# Editing a minibinder against a putative pre-16S rRNA nuclease

The starting design is a 74-residue minibinder that rests a three-stranded sheet, a helix and loops against a putative pre-16S rRNA nuclease from Chloroflexota, possibly one domain of the full protein.

Target: MNPGSILALDVGNVRIGVAASDPTQTISTPLNSLTRKNSIPEIKEICSDRDIVLILVGMPYLPSGKLGTQARITEAFINELKISTEIPIRTADERMTTIEAKIRLKESGYKNTSKAGNKGIIDSAAAAVLLDEYISSL

Starting design: DIYERLRRARRPRSFVFLDGELYWVTVFLDRDRRPIALSAHALTAGRRFADPEPLADLSPEQRRRLIEAALARQ

Modelled complex:
């Protein structure tokens, strides 16, 4: 019995990082990031193509644990997404996973500091970390 | 069932920059801390990702180097 695939989203102002699990919920895979503008139709297409049964959205609390501007943007996006799909949506705390992903990227020695494309890579990797941690807790 | 064992395994994760390519790497460890599986996803150069990401194009040496690099960042 396959529980179905989970889609994880790291929502920002300009881009959305994306990751998906396999149908057995064992491995999380980073996907290409999306442009935030008009992203909901693309998310719906991914959900249909991969038979997504749950959408996991990272909640980017401030390091203090309080809601900041990014968390409020995420809440607004979640409300838009709920109108567009029947797939259940859950939130997960991404405060530490996003920070850890950025630190790990810096430690790798990879440096492409001036290119806008690198931000999408970080966003989708953070979504994959979030998803893997969710899967590991089950 | 191999999937259940992988779900229960310790799985350190890291970015690894190797041979000009950035990878997101997860190493699955058994209880004796031996690698039993590897998940690696190339993140640059417009590569499309697939579920699950296979390692079919990596040589045994590249696989070992990815595992070693990922575990060293623990």
């Amino acid at each position: 019995m396959n529980p179905g695939s989970i889609l994880a989203l790291d929502v920002g102002n300009v881009r959305i990082g994306v990751a998906a699990s396999d149908p057995t919920q064992t491995i999380s895979t980073p996907l290409n990031s999306l442009t935030r503008k008009n992203s909901i139709p693309e998310i719906k297409e991914i959900c249909s193509d991969r038979d997504i049964v749950l959408i996991l959205v990272g909640m980017p609390y401030l390091p203090s644990g309080k809601l900041g501007t990014q968390a409020r943007i995420t809440e607004a996006f979640i409300n838009e997404l709920k109108i567009s799909t029947e797939i259940p949506i859950r939130t997960a705390d991404e405060r530490m996973t996003t920070i850890e992903a950025k630190i790990r990227l810096k430690e790798s020695g990879y440096k492409n500091t001036s290119k806008a494309g690198n931000k999408g890579i970080i966003d989708s990797a953070a979504a994959a970390v979030l998803l893997d941690e969710y899967i590991s807790s089950l | 069932d191999i999937y259940e064992r992988l779900r229960r395994a310790r799985r350190p994760r890291s970015f690894v920059f190797l041979d000009g390519e950035l990878y997101w790497v997860t190493v699955f460890l058994d209880r004796d801390r031996r690698p039993i599986a590897l998940s690696a996803h190339a993140l640059t150069a417009g590569r499309r990702f697939a579920d699950p990401e296979p390692l079919a194009d990596l040589s045994p040496e590249q696989r070992r180097r990815l595992i070693e690099a990922a575990l060293a960042r623990q």

All structures and binding effects described here are inferred by computation, not observed in experiments.

The binder's first helix leans on target T26. Its first strand crosses the target's helices, placing R11 and R13 by target D132, F15 against target L105 and A125, and F17 against target Y110. W24, on the second strand, covers target P30 and V129.

Each variant is compared with the parent, the best design so far. Target residues are labelled as such; all others belong to the binder.

## P12->I/F17->M

Predicted affinity increases with these first-strand edits, and the variant becomes the parent. Position 12 makes no lasting contact before or after, while methionine keeps phenylalanine's contacts with target S108 and Y110. W24 gains a hydrogen bond to the target S28 backbone, and R73 a salt bridge to target E107. Neither edit can be credited alone.

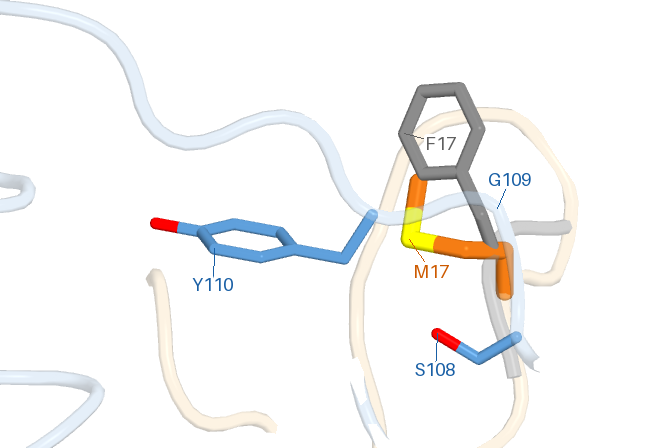
F17->M beside target S108 and Y110, with the old side chain gray, the new one orange and target residues blue. In every panel, a dashed line is a polar contact in that particular model; the discussion ignores those that don't recur across predictions.

## E4->N/R48->T

This pair leaves predicted affinity essentially unchanged, and the parent stays. In the first helix, N4 gives up glutamate's contact with target T24. Loop position 48 merely grazes the target, at N32 before and T29 after, suggesting that both sites are peripheral.

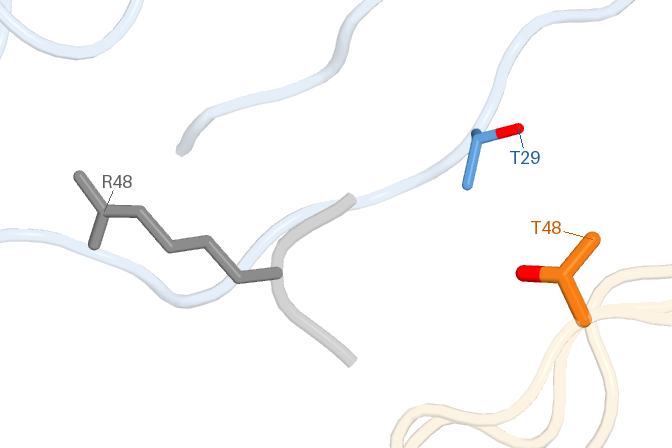
R48->T near target T29, with the old binder overlaid on the new pose.

## L22->Y/R73->Y

The modelled interface deteriorates with these tyrosines. On the second strand, Y22 trades leucine's contact with target L105 for target S108 and G109, and hydrogen-bonds to the backbone of target G109 and Y110. In the last helix, Y73 loses arginine's salt bridge to target E107. The new hydrogen bonds apparently cannot offset the losses.

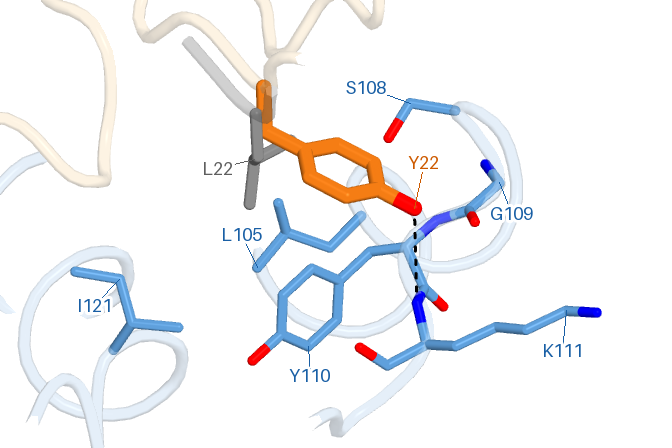
L22->Y among target L105, S108, G109 and Y110.

## F15->M

Predicted affinity increases greatly, making this variant the parent. Methionine retains the ring's contacts with target R104, L105 and A125 but releases target V129. R13 now reaches target V129 and forms a salt bridge to target E100, while R7 hydrogen-bonds to target T26. A slimmer, flexible side chain probably lets the neighbouring residues settle better against the target.

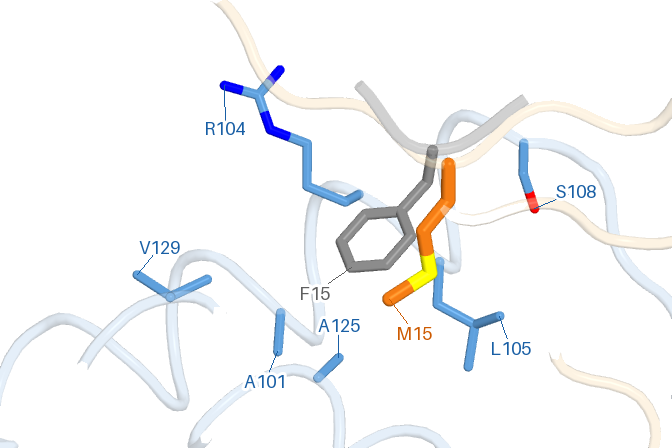
F15->M among target R104, L105, A125 and V129.

## R13->T

With threonine here, predicted affinity decreases. Arginine reaches from the first strand to form salt bridges with target E100, D132 and E133; threonine only brushes target R104 and D132. It presumably lacks both the length and the charge for this acidic patch.

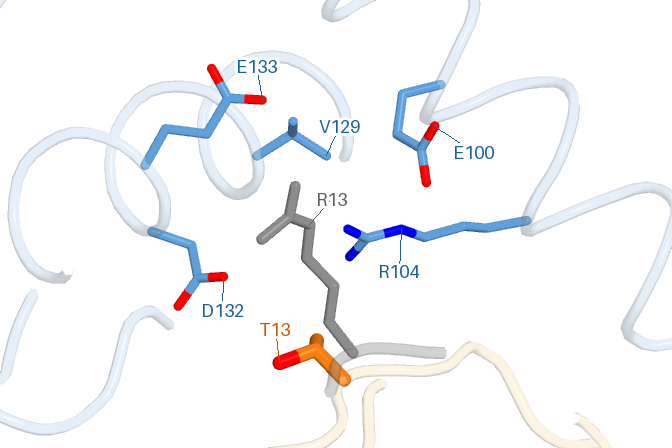
R13->T facing target E100, D132 and E133.

## M15->F/A72->R

The modelled interface deteriorates under this combination. F15 regains target V129, but R7 loses its hydrogen bonds to target T24 and T26. Position 72, in the last helix, stays off the target. The returning ring is the likelier cause, although this pair does not isolate it.

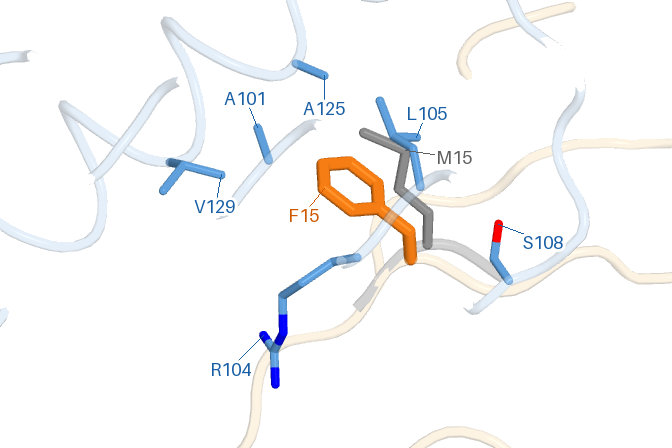
M15->F among target R104, L105, A125 and V129.

## R13->H/E53->R

Predicted affinity decreases for this variant. H13 keeps the main-chain hydrogen bond to target R104 and hydrogen-bonds to target D132, but arginine's salt bridges disappear. Loop position 53 has no lasting contact in either form. Short, largely neutral histidine seems to share threonine's limitations.

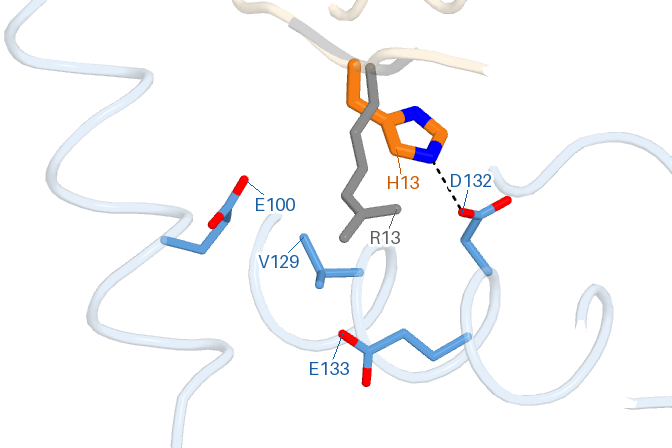
R13->H near target E100, D132 and E133.

## M17->F/F49->Y

These edits make little difference to predicted affinity, so the parent is retained. F17 still meets target Y110 and adds a backbone hydrogen bond with target S108. In the loop, Y49 keeps target I46 but exchanges target L31 and R50 for target E45. Either both sites are tolerant or their effects cancel.

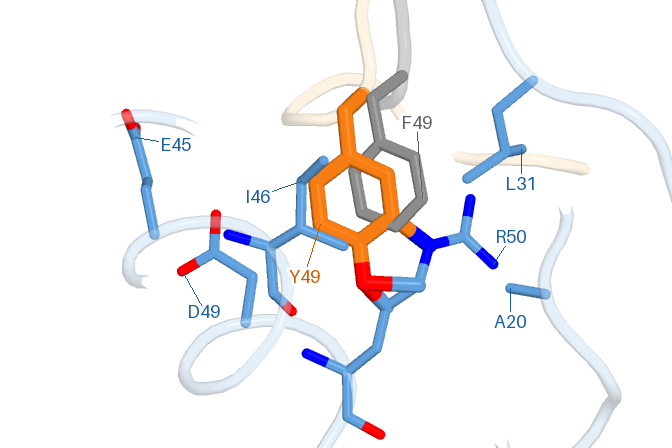
F49->Y near target L31, E45, I46 and R50.

## R48->P/F49->Y

The modelled interface holds level with these loop edits, and the parent stays. Proline, like arginine, only skims target N32. Y49 now rests on target L31 alone, without target I46 or R50. Its different placement in this variant suggests a loosely seated loop.

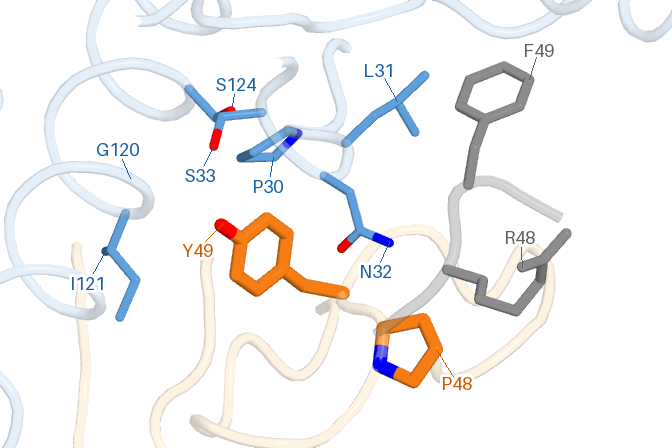
R48->P/F49->Y near target L31 and N32, with the old binder overlaid on the new pose.

## L6->I/S39->R

Predicted affinity decreases sharply with this pair. Isoleucine largely loses leucine's contact with target T26, and Y3 and R7 also lose contacts with target T24 or T26. On the third strand, R39 lies against target I27, as serine does. Either the branched isoleucine or the bulky arginine could be dislodging the first helix.

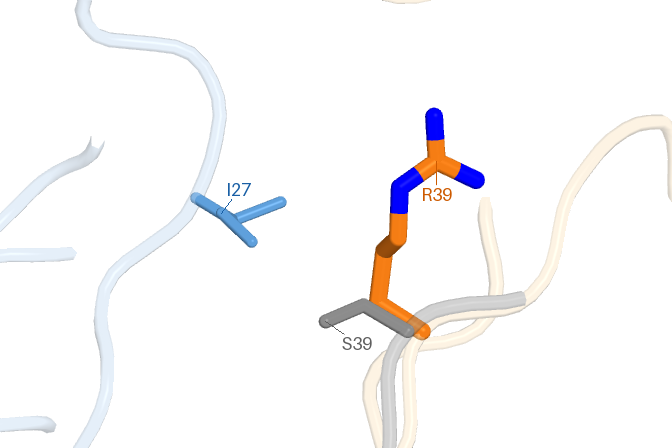
S39->R beside target I27.

## L43->Y/F49->H

Here the modelled interface deteriorates. In the loop, Y43 keeps target P30 and adds target I121. H49 leaves target L31 and hydrogen-bonds to target E45, while H41 loses its hydrogen bond to target T29. The contacts offer no clear explanation, since that bond also vanishes without penalty in M17->F/F49->Y.

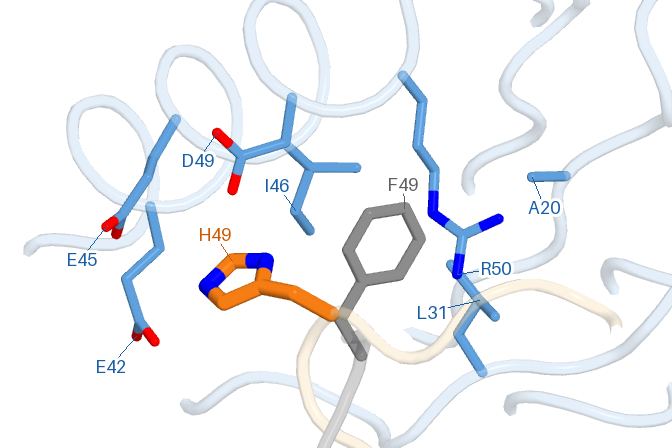
F49->H near target L31, E45, I46 and R50.

## F49->L

Predicted affinity is about the same with leucine, and the edit is not kept. L49 retains target L31 and picks up target N32 in place of target I46 and R50. An aromatic ring appears unnecessary here.

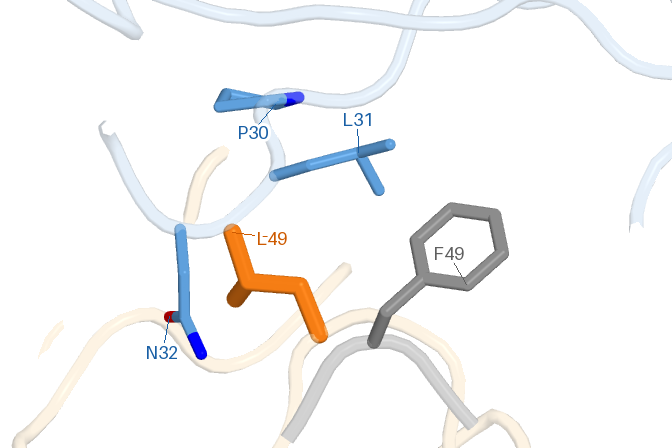
F49->L beside target L31 and N32, with the old binder overlaid on the new pose.

## L22->V/R47->E

A large decrease in predicted affinity follows these edits. The shorter V22 keeps target Y110 but no longer reaches target I121. E47 replaces a main-chain hydrogen bond to target N32 with bonds to target R50, including a salt bridge, and F49 shifts toward target A20 and T29. Lost hydrophobic contact, a rearranged loop or both may outweigh the new charge pair.

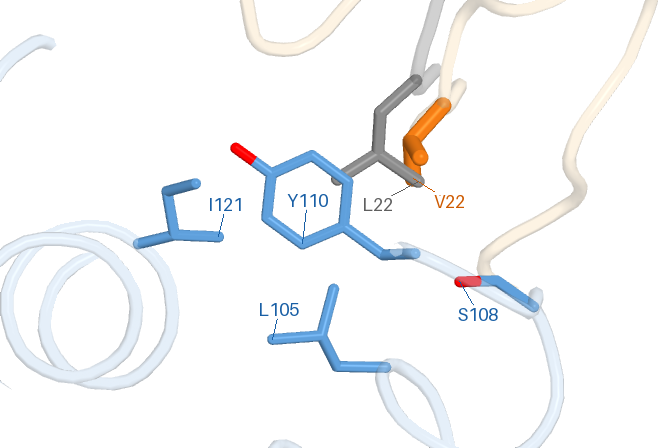
L22->V near target Y110 and I121.

## L22->G/T44->D

The modelled interface deteriorates markedly with this combination. Lacking a side chain, G22 loses target I121 and scarcely meets target Y110. Loop residue D44 only grazes target N118, where threonine has no lasting contact. Removing leucine plausibly leaves a hydrophobic gap, though the added charge may contribute.

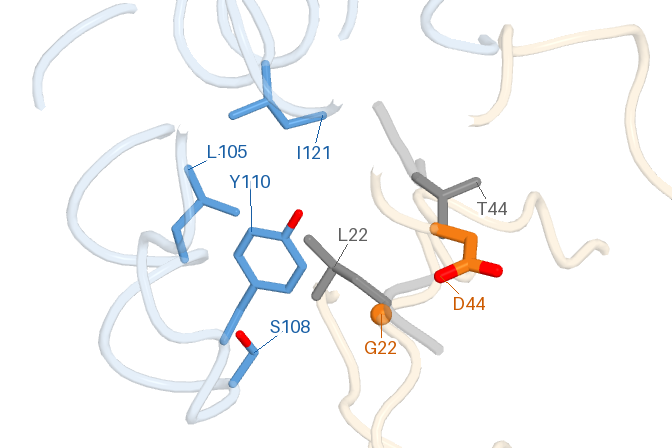
L22->G/T44->D, with target L105, Y110 and I121 drawn.

## A45->G

Removing this loop methyl group leaves predicted affinity much as it is, and the parent stands. Neither residue engages the target, and F49's lost contact with target R50 seems to cost little.

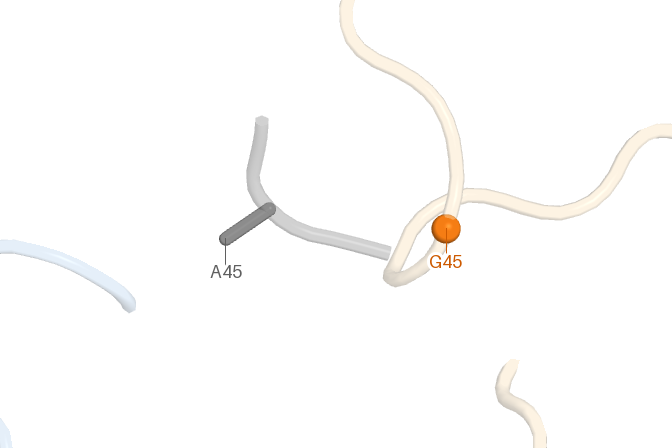
A45->G with the old binder overlaid on the new pose and no target residue close enough to draw.

## S14->N/A42->P

Predicted affinity increases, and this variant becomes the parent. N14, like serine, only brushes target R104, and position 42 on the third strand stays off the target. Elsewhere, M15 gains target A101, and R47 gains target L31 and a backbone-to-backbone hydrogen bond with target N32. The benefit may be indirect, perhaps from proline restraining the following loop, but the edits are not separated.

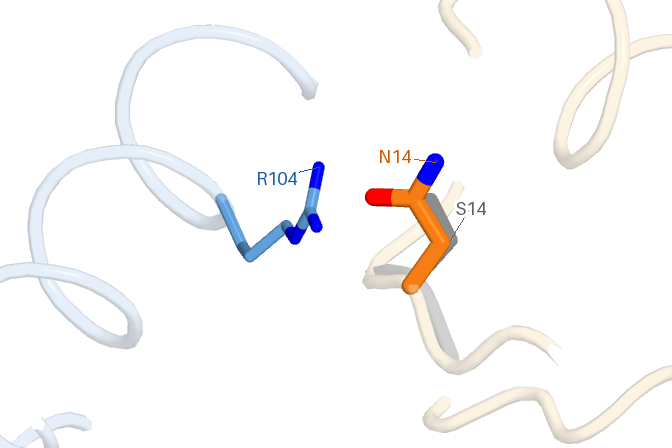
S14->N beside target R104.

## M15->F

Restoring phenylalanine on its own makes predicted affinity decrease steeply. The ring keeps methionine's partners and adds target V129, while R13 loses its close contact with target V129 and E133, and R7 its hydrogen bond to target T26. This mirrors F15->M and supports the inference that the ring crowds its neighbours.

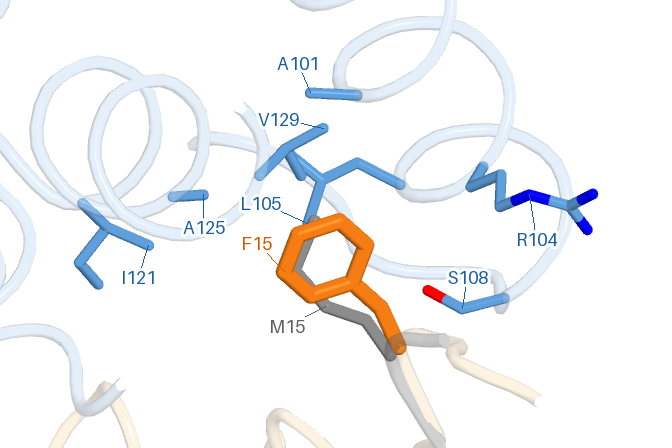
M15->F among target A101, R104, L105, A125 and V129.

## The resulting design

The best design carries P12->I/S14->N/F15->M/F17->M/A42->P. Its predicted affinity is far above that of the starting design, and its interface is modelled with confidence.

Final design: DIYERLRRARRIRNMVMLDGELYWVTVFLDRDRRPIALSAHPLTAGRRFADPEPLADLSPEQRRRLIEAALARQ

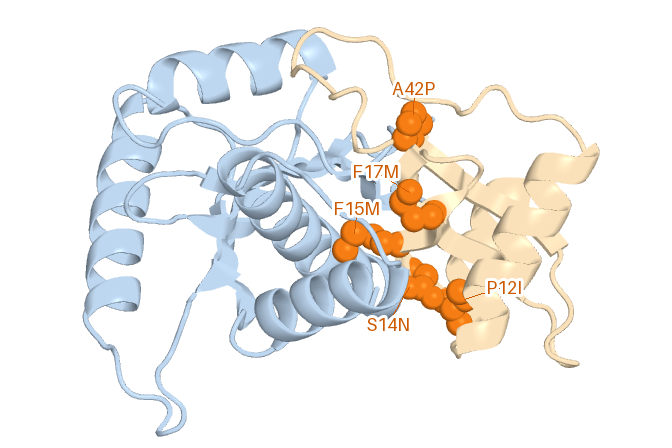
The whole final complex, with the target pale blue, the binder pale orange and side chains that differ from the start as orange spheres.

## What this target wants from a binder

The clearest predicted preferences lie on the first strand. At position 15, flexible methionine is favored over phenylalanine against target A101, R104, L105 and A125. At position 13, long, positive arginine suits target E100, D132 and E133, whereas threonine and histidine fare worse.

The predictions also favor a hydrophobic side chain of leucine's size at position 22, against target Y110 and I121, although every replacement comes with a second edit. L6 and R7 seat the first helix on target T26, and each variant that loses the R7 hydrogen bond to that residue has lower predicted affinity. R11 by target D132 and W24 over target P30 and V129 also support the modelled interface, but are never varied.

There appears to be more freedom at position 17, with methionine or phenylalanine, at position 49, with phenylalanine, tyrosine or leucine, and at peripheral positions 4, 45 and 48. The predictions argue against crowding position 15, shortening position 13 or 22, or unseating the first helix, even when a variant offers new contacts in return.